# Mutating a nanobody against an Ig-like domain of Contactin-4

The surface this nanobody covers is mostly a face of β-strands on an Ig-like C2-type domain of human Contactin-4. Hydrophobic side chains lie along the strands, with lysines, glutamates and short loops around them. All the structures and binding effects described here come from computation, and none has been measured.

The target sequence: PNWIQKINDIHVAMEENVFWECKANGRPKPTYKWLKNGEPLLTRDRIQIEQGTLNITIVNLSDAGMYQCLAENKHGVIFSNAELS

The starting nanobody: EVQLVESGGGLVQPGGSLRLSCAASGRTDRIYLMGWFRQAPGKGRELVASILAGGGRKYYPDSVEGRFTISRDNAKRMVYLQMNSLRAEDTAVYYCAALLRYGEDDLSMYWGQGTQVTVSS

Co-folded model of the target and the binder:
Amino acid sequence: PNWIQKINDIHVAMEENVFWECKANGRPKPTYKWLKNGEPLLTRDRIQIEQGTLNITIVNLSDAGMYQCLAENKHGVIFSNAELS
Amino acid sequence: EVQLVESGGGLVQPGGSLRLSCAASGRTDRIYLMGWFRQAPGKGRELVASILAGGGRKYYPDSVEGRFTISRDNAKRMVYLQMNSLRAEDTAVYYCAALLRYGEDDLSMYWGQGTQVTVSS
């Protein structure tokens, strides 16, 4: 797959919201996973993941870190890094 | 379960080169992808190279493209990161990582202990 839209660093105040979207093309159509500091990130509480979108509501200090959007299909895997600070 | 051991870190001058090595052991048959992450002081872990276990397809972010090369030796169960044209901003602890796939959506990341790379005049 190849990136159509990568994610970019975001600086936010506490209790604000963060939204990231990454998009990749490819055949077969790629699927997406999200990582925080290299660890798989899952939907929970304030963190909502839907394919290439990541929403974090009411940001706190523990949300700071390096995030990765992973896009994969049978032909390969690509990553996009972005910092939340 | 996979165990990863890095080596090859050290102190190098700007513009210099280093080659990191990662030895993998354990249940390596489930490894989907191997990669290198780095963590600078006060920062999170950033992916800098990955290589698929099948087919050997490689990926690099723009920050290191053209300077870093990942490779592997399947017979020795080794993964390497060749780092050329090093810059001060490459200073970090570098971690070897293995992403294992146990099912279609069942992924687990395993980490080495890290090896320090310092680029300083």

Numbering runs sequentially along each chain and follows no antibody scheme. The nanobody's CDR loops meet the target around Lys33, Glu72 and the stretch from His75 to Phe79, while its framework reaches target Asn37, Gly38, Asn81 and Glu83. Each step mutates the nanobody and compares the result with the reference, meaning the best design so far.

## Step 1: p.Tyr59Val + p.Leu107Phe

Predicted affinity after p.Tyr59Val + p.Leu107Phe is sharply reduced. In the starting design, CDR2's Tyr59 lies against target Ile78 and Phe79 and hydrogen-bonds to the Phe79 backbone, while CDR3's Leu107 rests on target Lys33. The variant has no reliable pose. Valine removes a ring and phenylalanine adds one, and either could spoil the fit.

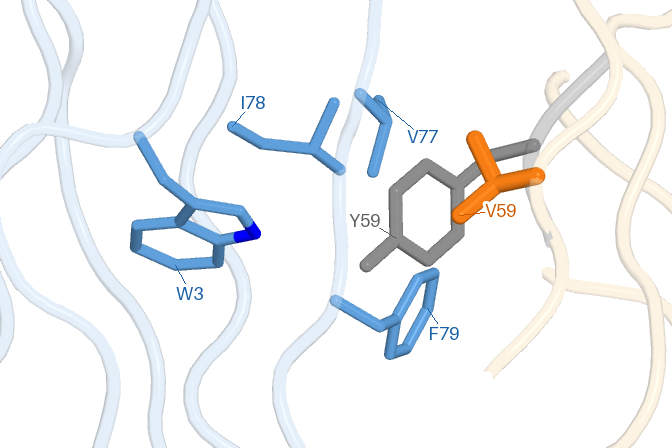
The p.Tyr59Val site beside target Trp3, Ile78 and Phe79, with the old side chain gray, the new one orange and target residues blue. Here and below, any dashes link polar atoms that lie close in one sampled model; the text follows the consensus of the predictions, so the two can differ.

## Step 2: p.Ser50Arg + p.Leu99Tyr

With p.Ser50Arg + p.Leu99Tyr, the binder's modelled affinity falls. Both original residues only graze the target. In CDR2, Arg50 now reaches target Val77 and Phe79 and hydrogen-bonds to the Val77 backbone; in CDR3, Tyr99 bonds to the target's Gly38 backbone. However, binder Asp105 and Leu107 both let go of target Lys33, suggesting that the added bulk displaces useful contacts.

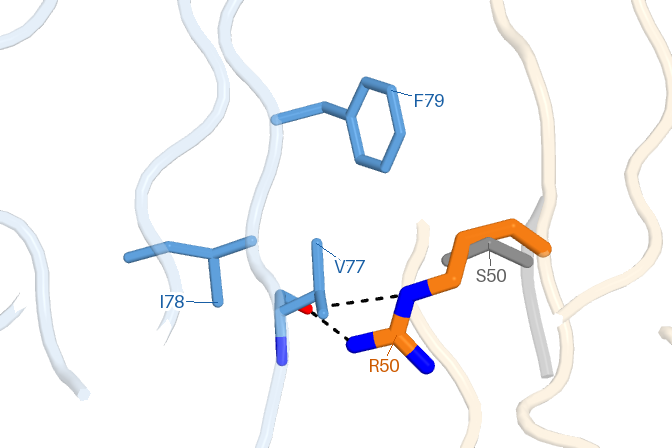
The p.Ser50Arg site with target Val77, Ile78 and Phe79.

## Step 3: p.Arg57Val + p.Tyr59Ile

At a glance, p.Arg57Val + p.Tyr59Ile seems to hurt predicted binding. These CDR2 positions originally hydrogen-bond to the target backbone, Arg57 at His75 and Tyr59 at Phe79. Neither short, branched replacement has a polar side chain. With no dependable pose, their effects cannot be separated.

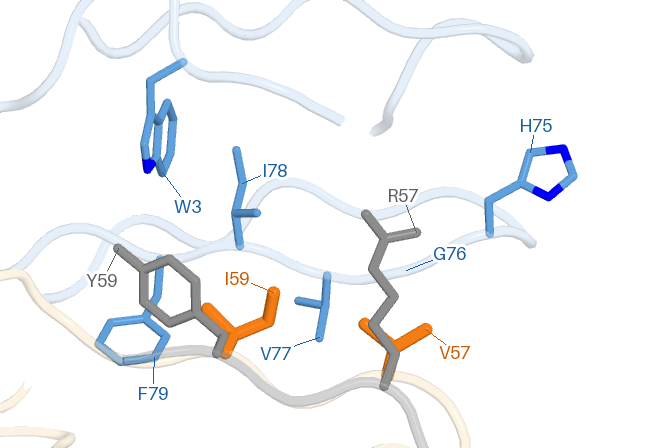
The p.Arg57Val + p.Tyr59Ile sites along target His75 to Phe79.

## Step 4: p.Tyr32Arg + p.Arg101Asp

Between the reference and the p.Tyr32Arg + p.Arg101Asp variant, the better predicted binder is the reference, by far. Target Glu72 normally takes a hydrogen bond from CDR1's Tyr32 and a salt bridge from CDR3's Arg101. The variant's placement is uncertain, but putting an acid near Glu72 and removing the ring from target Val77 are both plausible costs.

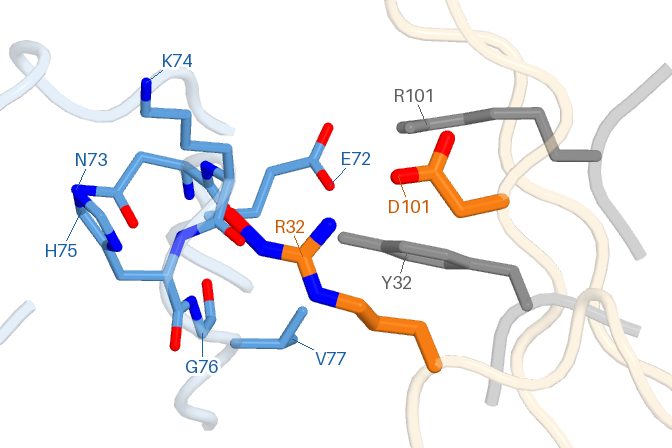
The p.Tyr32Arg + p.Arg101Asp sites near target Glu72 and Val77.

## Step 5: p.Met109Leu

The outcome of p.Met109Leu is a large loss of computed binding. CDR3's Met109 only brushes the target loop from Gly38 to Pro40, yet the leucine variant finds no convincing pose. Such light contact does not explain the result; methionine's flexible, unbranched chain may help shape CDR3.

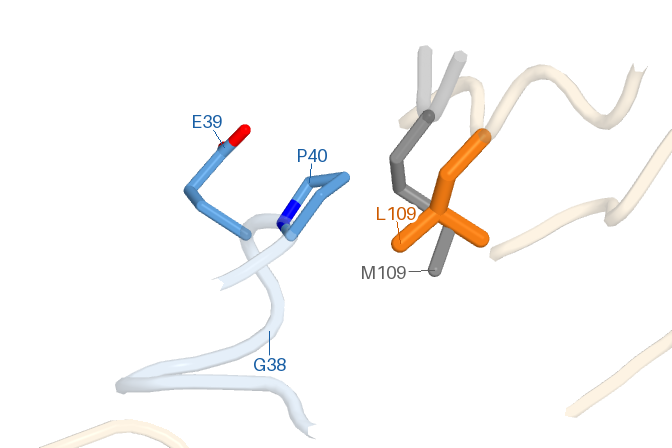
The p.Met109Leu site beside target Gly38, Glu39 and Pro40.

## Step 6: p.Leu99Trp + p.Met109Glu

Modelled affinity after p.Leu99Trp + p.Met109Glu is reduced. Binder Leu99 makes only glancing contact with target Leu70, and the variant cannot be placed with confidence. Tryptophan may be too large here, or the new glutamate may sit poorly near target Glu39.

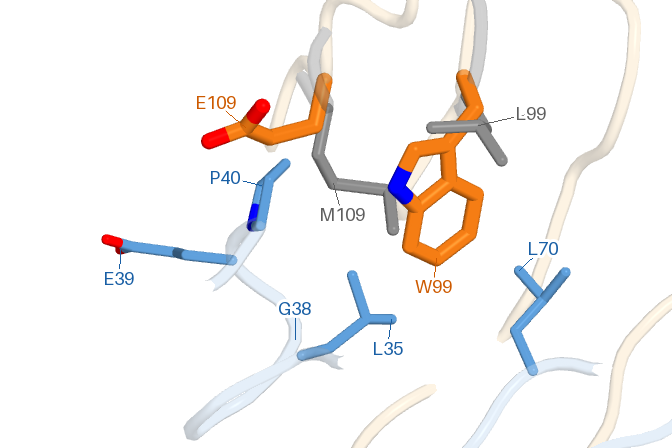
The p.Leu99Trp + p.Met109Glu sites with target Leu35, Glu39 and Leu70.

## Step 7: p.Arg30Asn

When p.Arg30Asn modifies the binder, its predicted affinity rises sharply. Neither residue at this CDR1 position contacts the target steadily, so the effect is presumably indirect. The contacts around target Phe79 shift: binder Ser50 and Pro61 settle against it, Leu33 leaves it, and Tyr59 loses its bond to the backbone. These shifts do not obviously explain so large a gain. The variant becomes the reference.

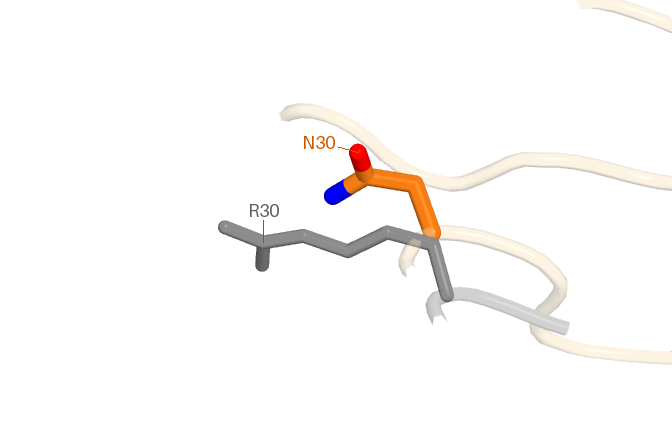
The p.Arg30Asn site, with no target residue close enough to draw.

## Step 8: p.Tyr32Leu + p.Met109Thr

A quick look at p.Tyr32Leu + p.Met109Thr suggests it badly hurts predicted binding. Leucine lacks both the ring that binder Tyr32 lays over target Glu72 and Val77 and the hydroxyl that bonds to Glu72. Threonine replaces a methionine that has already proved sensitive. No trustworthy pose emerges, and either mutation could be responsible.

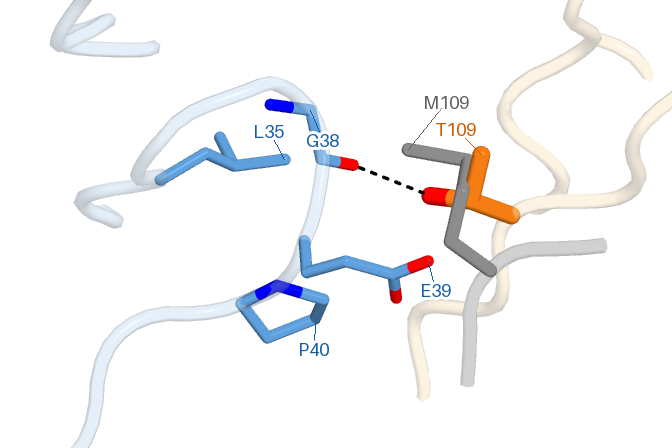
The p.Met109Thr site near target Leu35 and Gly38 to Pro40.

## Step 9: p.Tyr32Phe

Of the reference and the p.Tyr32Phe variant, the reference is expected to bind much better. Binder Phe32 still touches target Val77 but loses both the hydrogen bond and the packing with Glu72. The contacts around target Phe79 also revert to their starting arrangement. Since only a hydroxyl is removed, position 32 apparently needs to reach Glu72 as well as Val77.

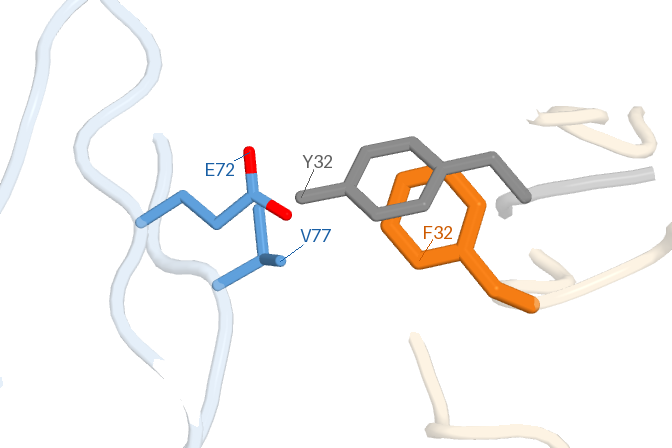
The p.Tyr32Phe site with target Glu72 and Val77.

## Step 10: p.Tyr59Val + p.Leu99Ser

The result of p.Tyr59Val + p.Leu99Ser is a loss of predicted binding. Binder Val59 keeps contact with target Ile78 and Phe79, without the hydrogen bond Tyr59 now makes to target Trp3. Position 99 has no steady contact before or after. Elsewhere, binder Leu52 leaves target Gly76 and Val77, and binder Asp105 loses its salt bridge to Lys33, so the smaller side chains may support the loops less well.

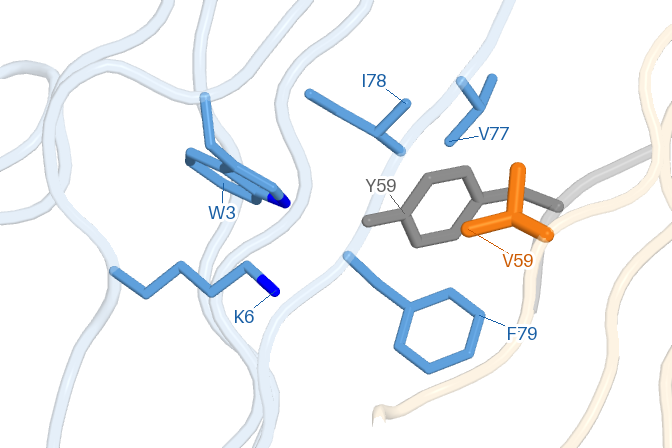
The p.Tyr59Val site with target Trp3, Ile78 and Phe79.

## Step 11: p.Leu107Ile

Computed affinity after p.Leu107Ile is greatly reduced. Binder Leu107 spans target Lys33 and Pro40, whereas isoleucine touches only Lys33. CDR2 also loses contacts with target Trp3, Gly76 and Phe79. The two side chains are isomers, which points to shape: branching nearer the backbone seems to fit this spot poorly.

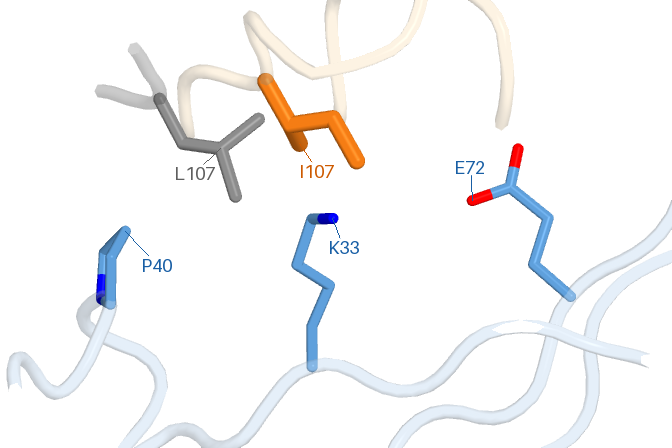
The p.Leu107Ile site with target Lys33, Pro40 and Glu72.

## Step 12: p.Leu52Tyr

Once p.Leu52Tyr is introduced, the binder's expected affinity falls steeply. CDR2's Leu52 nestles against target Gly76 and Val77, and the tyrosine variant has no credible pose. Glycine lets a partner come close to the backbone, where a broad, rigid ring may be hard to accommodate.

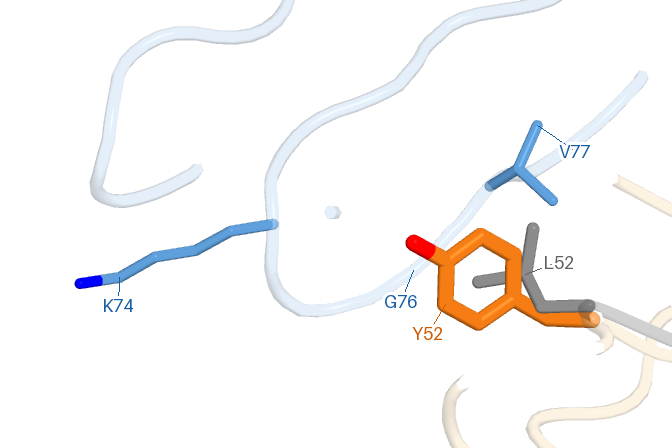
The p.Leu52Tyr site with target Lys74, Gly76 and Val77.

## Step 13: p.Leu52Arg + p.Arg57Ser

On a quick pass, p.Leu52Arg + p.Arg57Ser seems to help predicted binding. Binder Arg52 preserves the contact with target Gly76 and Val77, extends it to Lys74, and hydrogen-bonds to the backbone of Asn73 and Lys74. Binder Ser57 gives up arginine's hold on target His75. The new bonds plausibly outweigh that loss, though neither mutation is tested alone. Both carry forward into the reference.

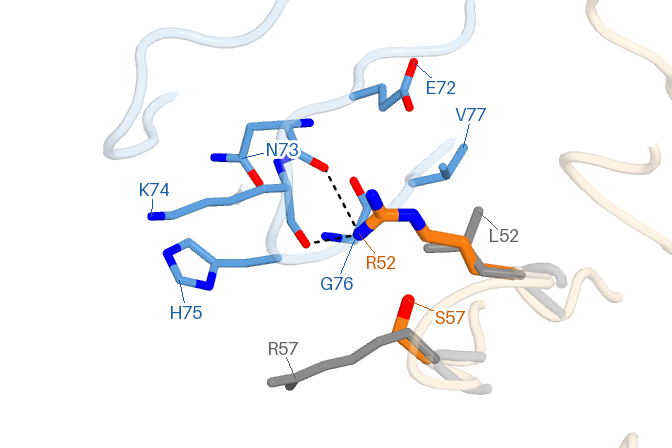
The p.Leu52Arg + p.Arg57Ser sites along target Glu72 to Val77.

## Step 14: p.Arg101Lys

Comparing the reference with the p.Arg101Lys variant, neither is the clearly better predicted binder. Lysine keeps the salt bridge to target Glu72 and, like arginine, sits near the positive charge of target Lys33. Either long, basic side chain appears to serve. The reference retains Arg101.

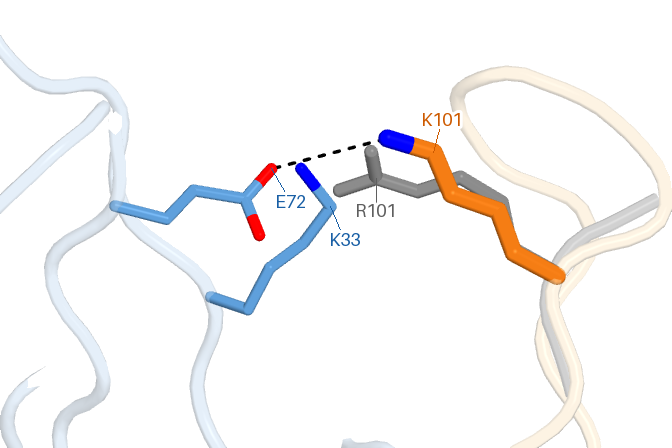
The p.Arg101Lys site with target Lys33 and Glu72.

## Step 15: p.Tyr59Phe

The outcome of p.Tyr59Phe is no real change in modelled binding. Binder Phe59 loses the hydrogen bond to target Trp3 but still covers Ile78 and Phe79. Given the losses in the variants carrying valine or isoleucine here, the ring probably matters more than the hydroxyl. Tyr59 stays in the reference.

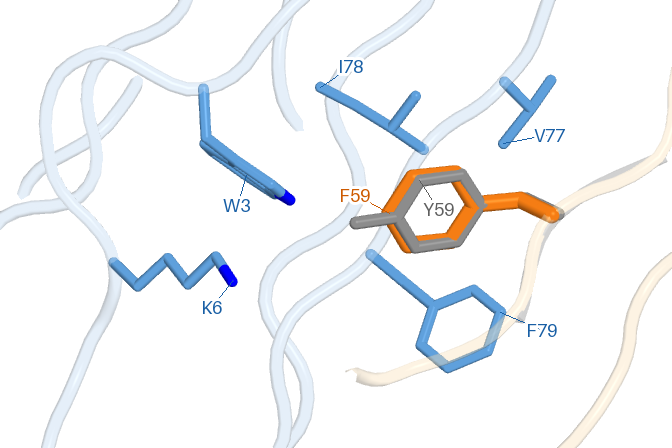
The p.Tyr59Phe site with target Trp3, Ile78 and Phe79.

## Step 16: p.Arg52Ser + p.Arg101Trp

Predicted affinity after p.Arg52Ser + p.Arg101Trp is much lower. Binder Ser52 makes no lasting contact with the target loop that arginine covered. Binder Trp101 leans on target Lys33 but cannot form the salt bridge to Glu72, and binder Glu104 loses its own bridge to Lys33. Both sites give up interactions, and either may account for the drop.

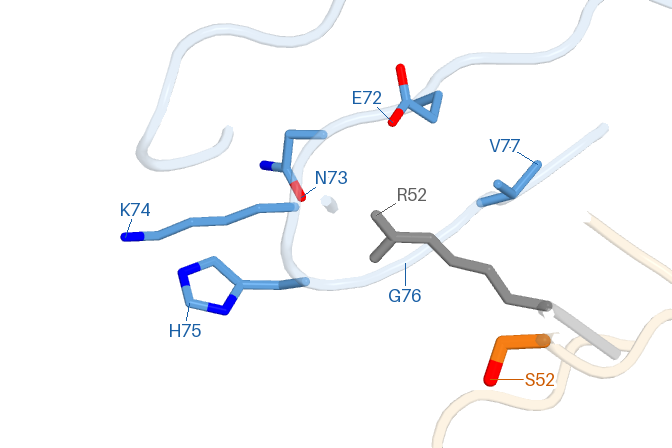
The p.Arg52Ser site beside target Glu72 to Val77.

## Step 17: p.Tyr32Trp + p.Arg52Glu

With p.Tyr32Trp + p.Arg52Glu, the binder's computed affinity rises. Binder Trp32 lacks tyrosine's hydrogen bond, but its larger ring covers target Glu72 and Val77 and also reaches Lys33, which may compensate. Binder Glu52 drops arginine's backbone bonds and Lys74 contact while staying against target Gly76 and Val77. Framework Leu47 also picks up target Gln68. The gain belongs to the pair, and both mutations enter the reference.

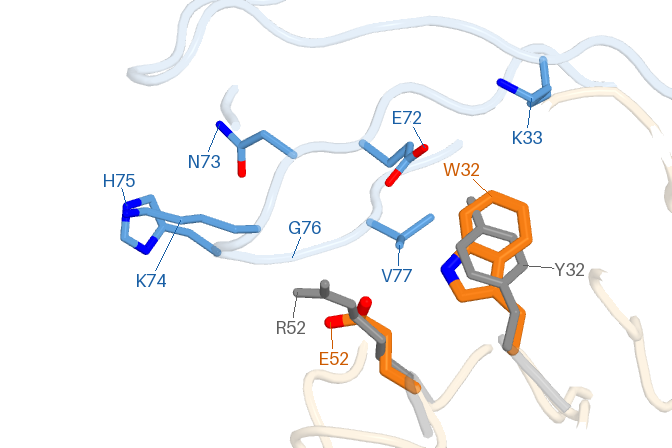
The p.Tyr32Trp + p.Arg52Glu sites with target Lys33 and Glu72 to Val77.

## Step 18: p.Glu52Arg + p.Glu104Thr

At first pass, p.Glu52Arg + p.Glu104Thr seems to hurt predicted binding. Binder Arg52 regains a hydrogen bond to the target's Lys74 backbone, but CDR3's Thr104 cannot replace glutamate's salt bridge to target Lys33. Binder Trp32 loses Lys33 too. Since Arg52 featured in an earlier gain, the weakened hold on Lys33 is the likelier cause, though this is not isolated.

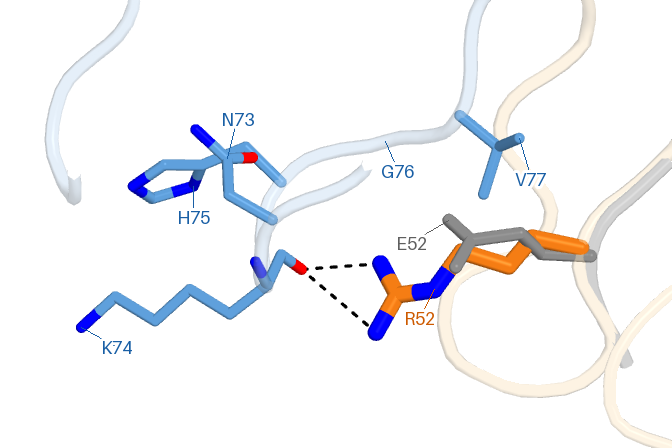
The p.Glu52Arg site along target Asn73 to Val77.

## Step 19: p.Glu104Leu + p.Leu107Phe

Between the reference and the p.Glu104Leu + p.Leu107Phe variant, the better modelled binder is the reference. Binder Phe107 keeps leucine's contacts with target Lys33 and Pro40, but Leu104 only skims Lys33, and Trp32 again loses it. The recurring pattern suggests that binder Glu104's salt bridge is worth having despite the nearby negative charge of target Glu72.

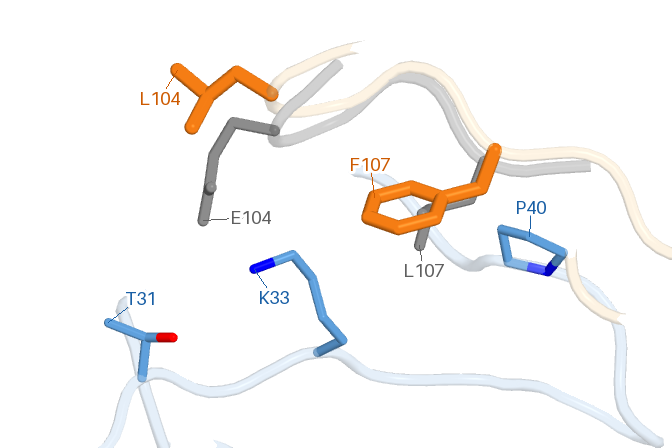
The p.Glu104Leu + p.Leu107Phe sites with target Thr31, Lys33 and Pro40.

## The best design

The best design is the one from step 17. Relative to the start it carries p.Arg30Asn + p.Tyr32Trp + p.Leu52Glu + p.Arg57Ser, and it is predicted to bind far better, with a confidently modelled interface.

Its sequence: EVQLVESGGGLVQPGGSLRLSCAASGRTDNIWLMGWFRQAPGKGRELVASIEAGGGSKYYPDSVEGRFTISRDNAKRMVYLQMNSLRAEDTAVYYCAALLRYGEDDLSMYWGQGTQVTVSS

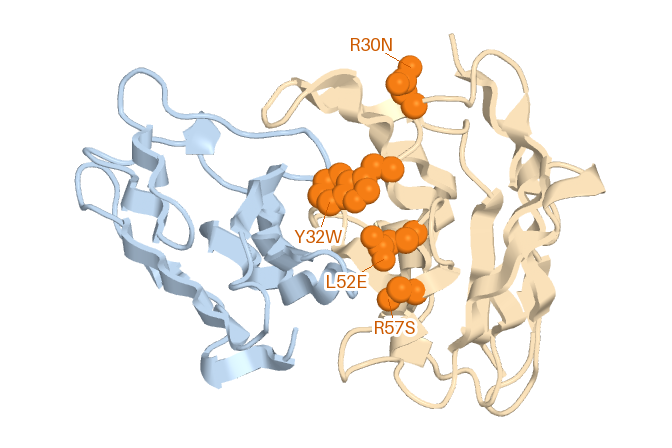
The whole final complex, with the target pale blue, the binder pale orange and the side chains that differ from the start as orange spheres.

## What this target wants from a binder

Around target Lys33, Glu72 and Val77, the predictions favor a large aromatic residue at binder position 32 that reaches Glu72: tyrosine or, alongside Glu52, tryptophan. They also favor complementary charges in CDR3, with arginine or lysine at 101 for Glu72 and glutamate at 104 for Lys33. Binder Leu107 suits the span from target Lys33 to Pro40.

Along target Gly76 to Phe79, the favored designs have tyrosine or phenylalanine at binder position 59 and a side chain at 52 with some length but no ring. Leucine, arginine and glutamate all lie against Gly76 and Val77, so fit there may count for more than charge. Asparagine is preferred to arginine at binder position 30, despite making no steady contact.

The framework, never mutated here, supplies the rest of the modelled interface. Binder Lys43 and Asp62 pair with target Glu83 and Lys6, Arg45 and Leu47 make backbone hydrogen bonds, and Phe37 and Trp111 sit against target Gly38.

The clearest things to avoid are the binder mutations that each cause a large predicted loss alone: phenylalanine at 32, tyrosine at 52, isoleucine at 107 and leucine at 109. Evidence from paired mutations also argues, less firmly, against replacing Leu99, putting valine or isoleucine at 59, or giving up the charges at 101 and 104.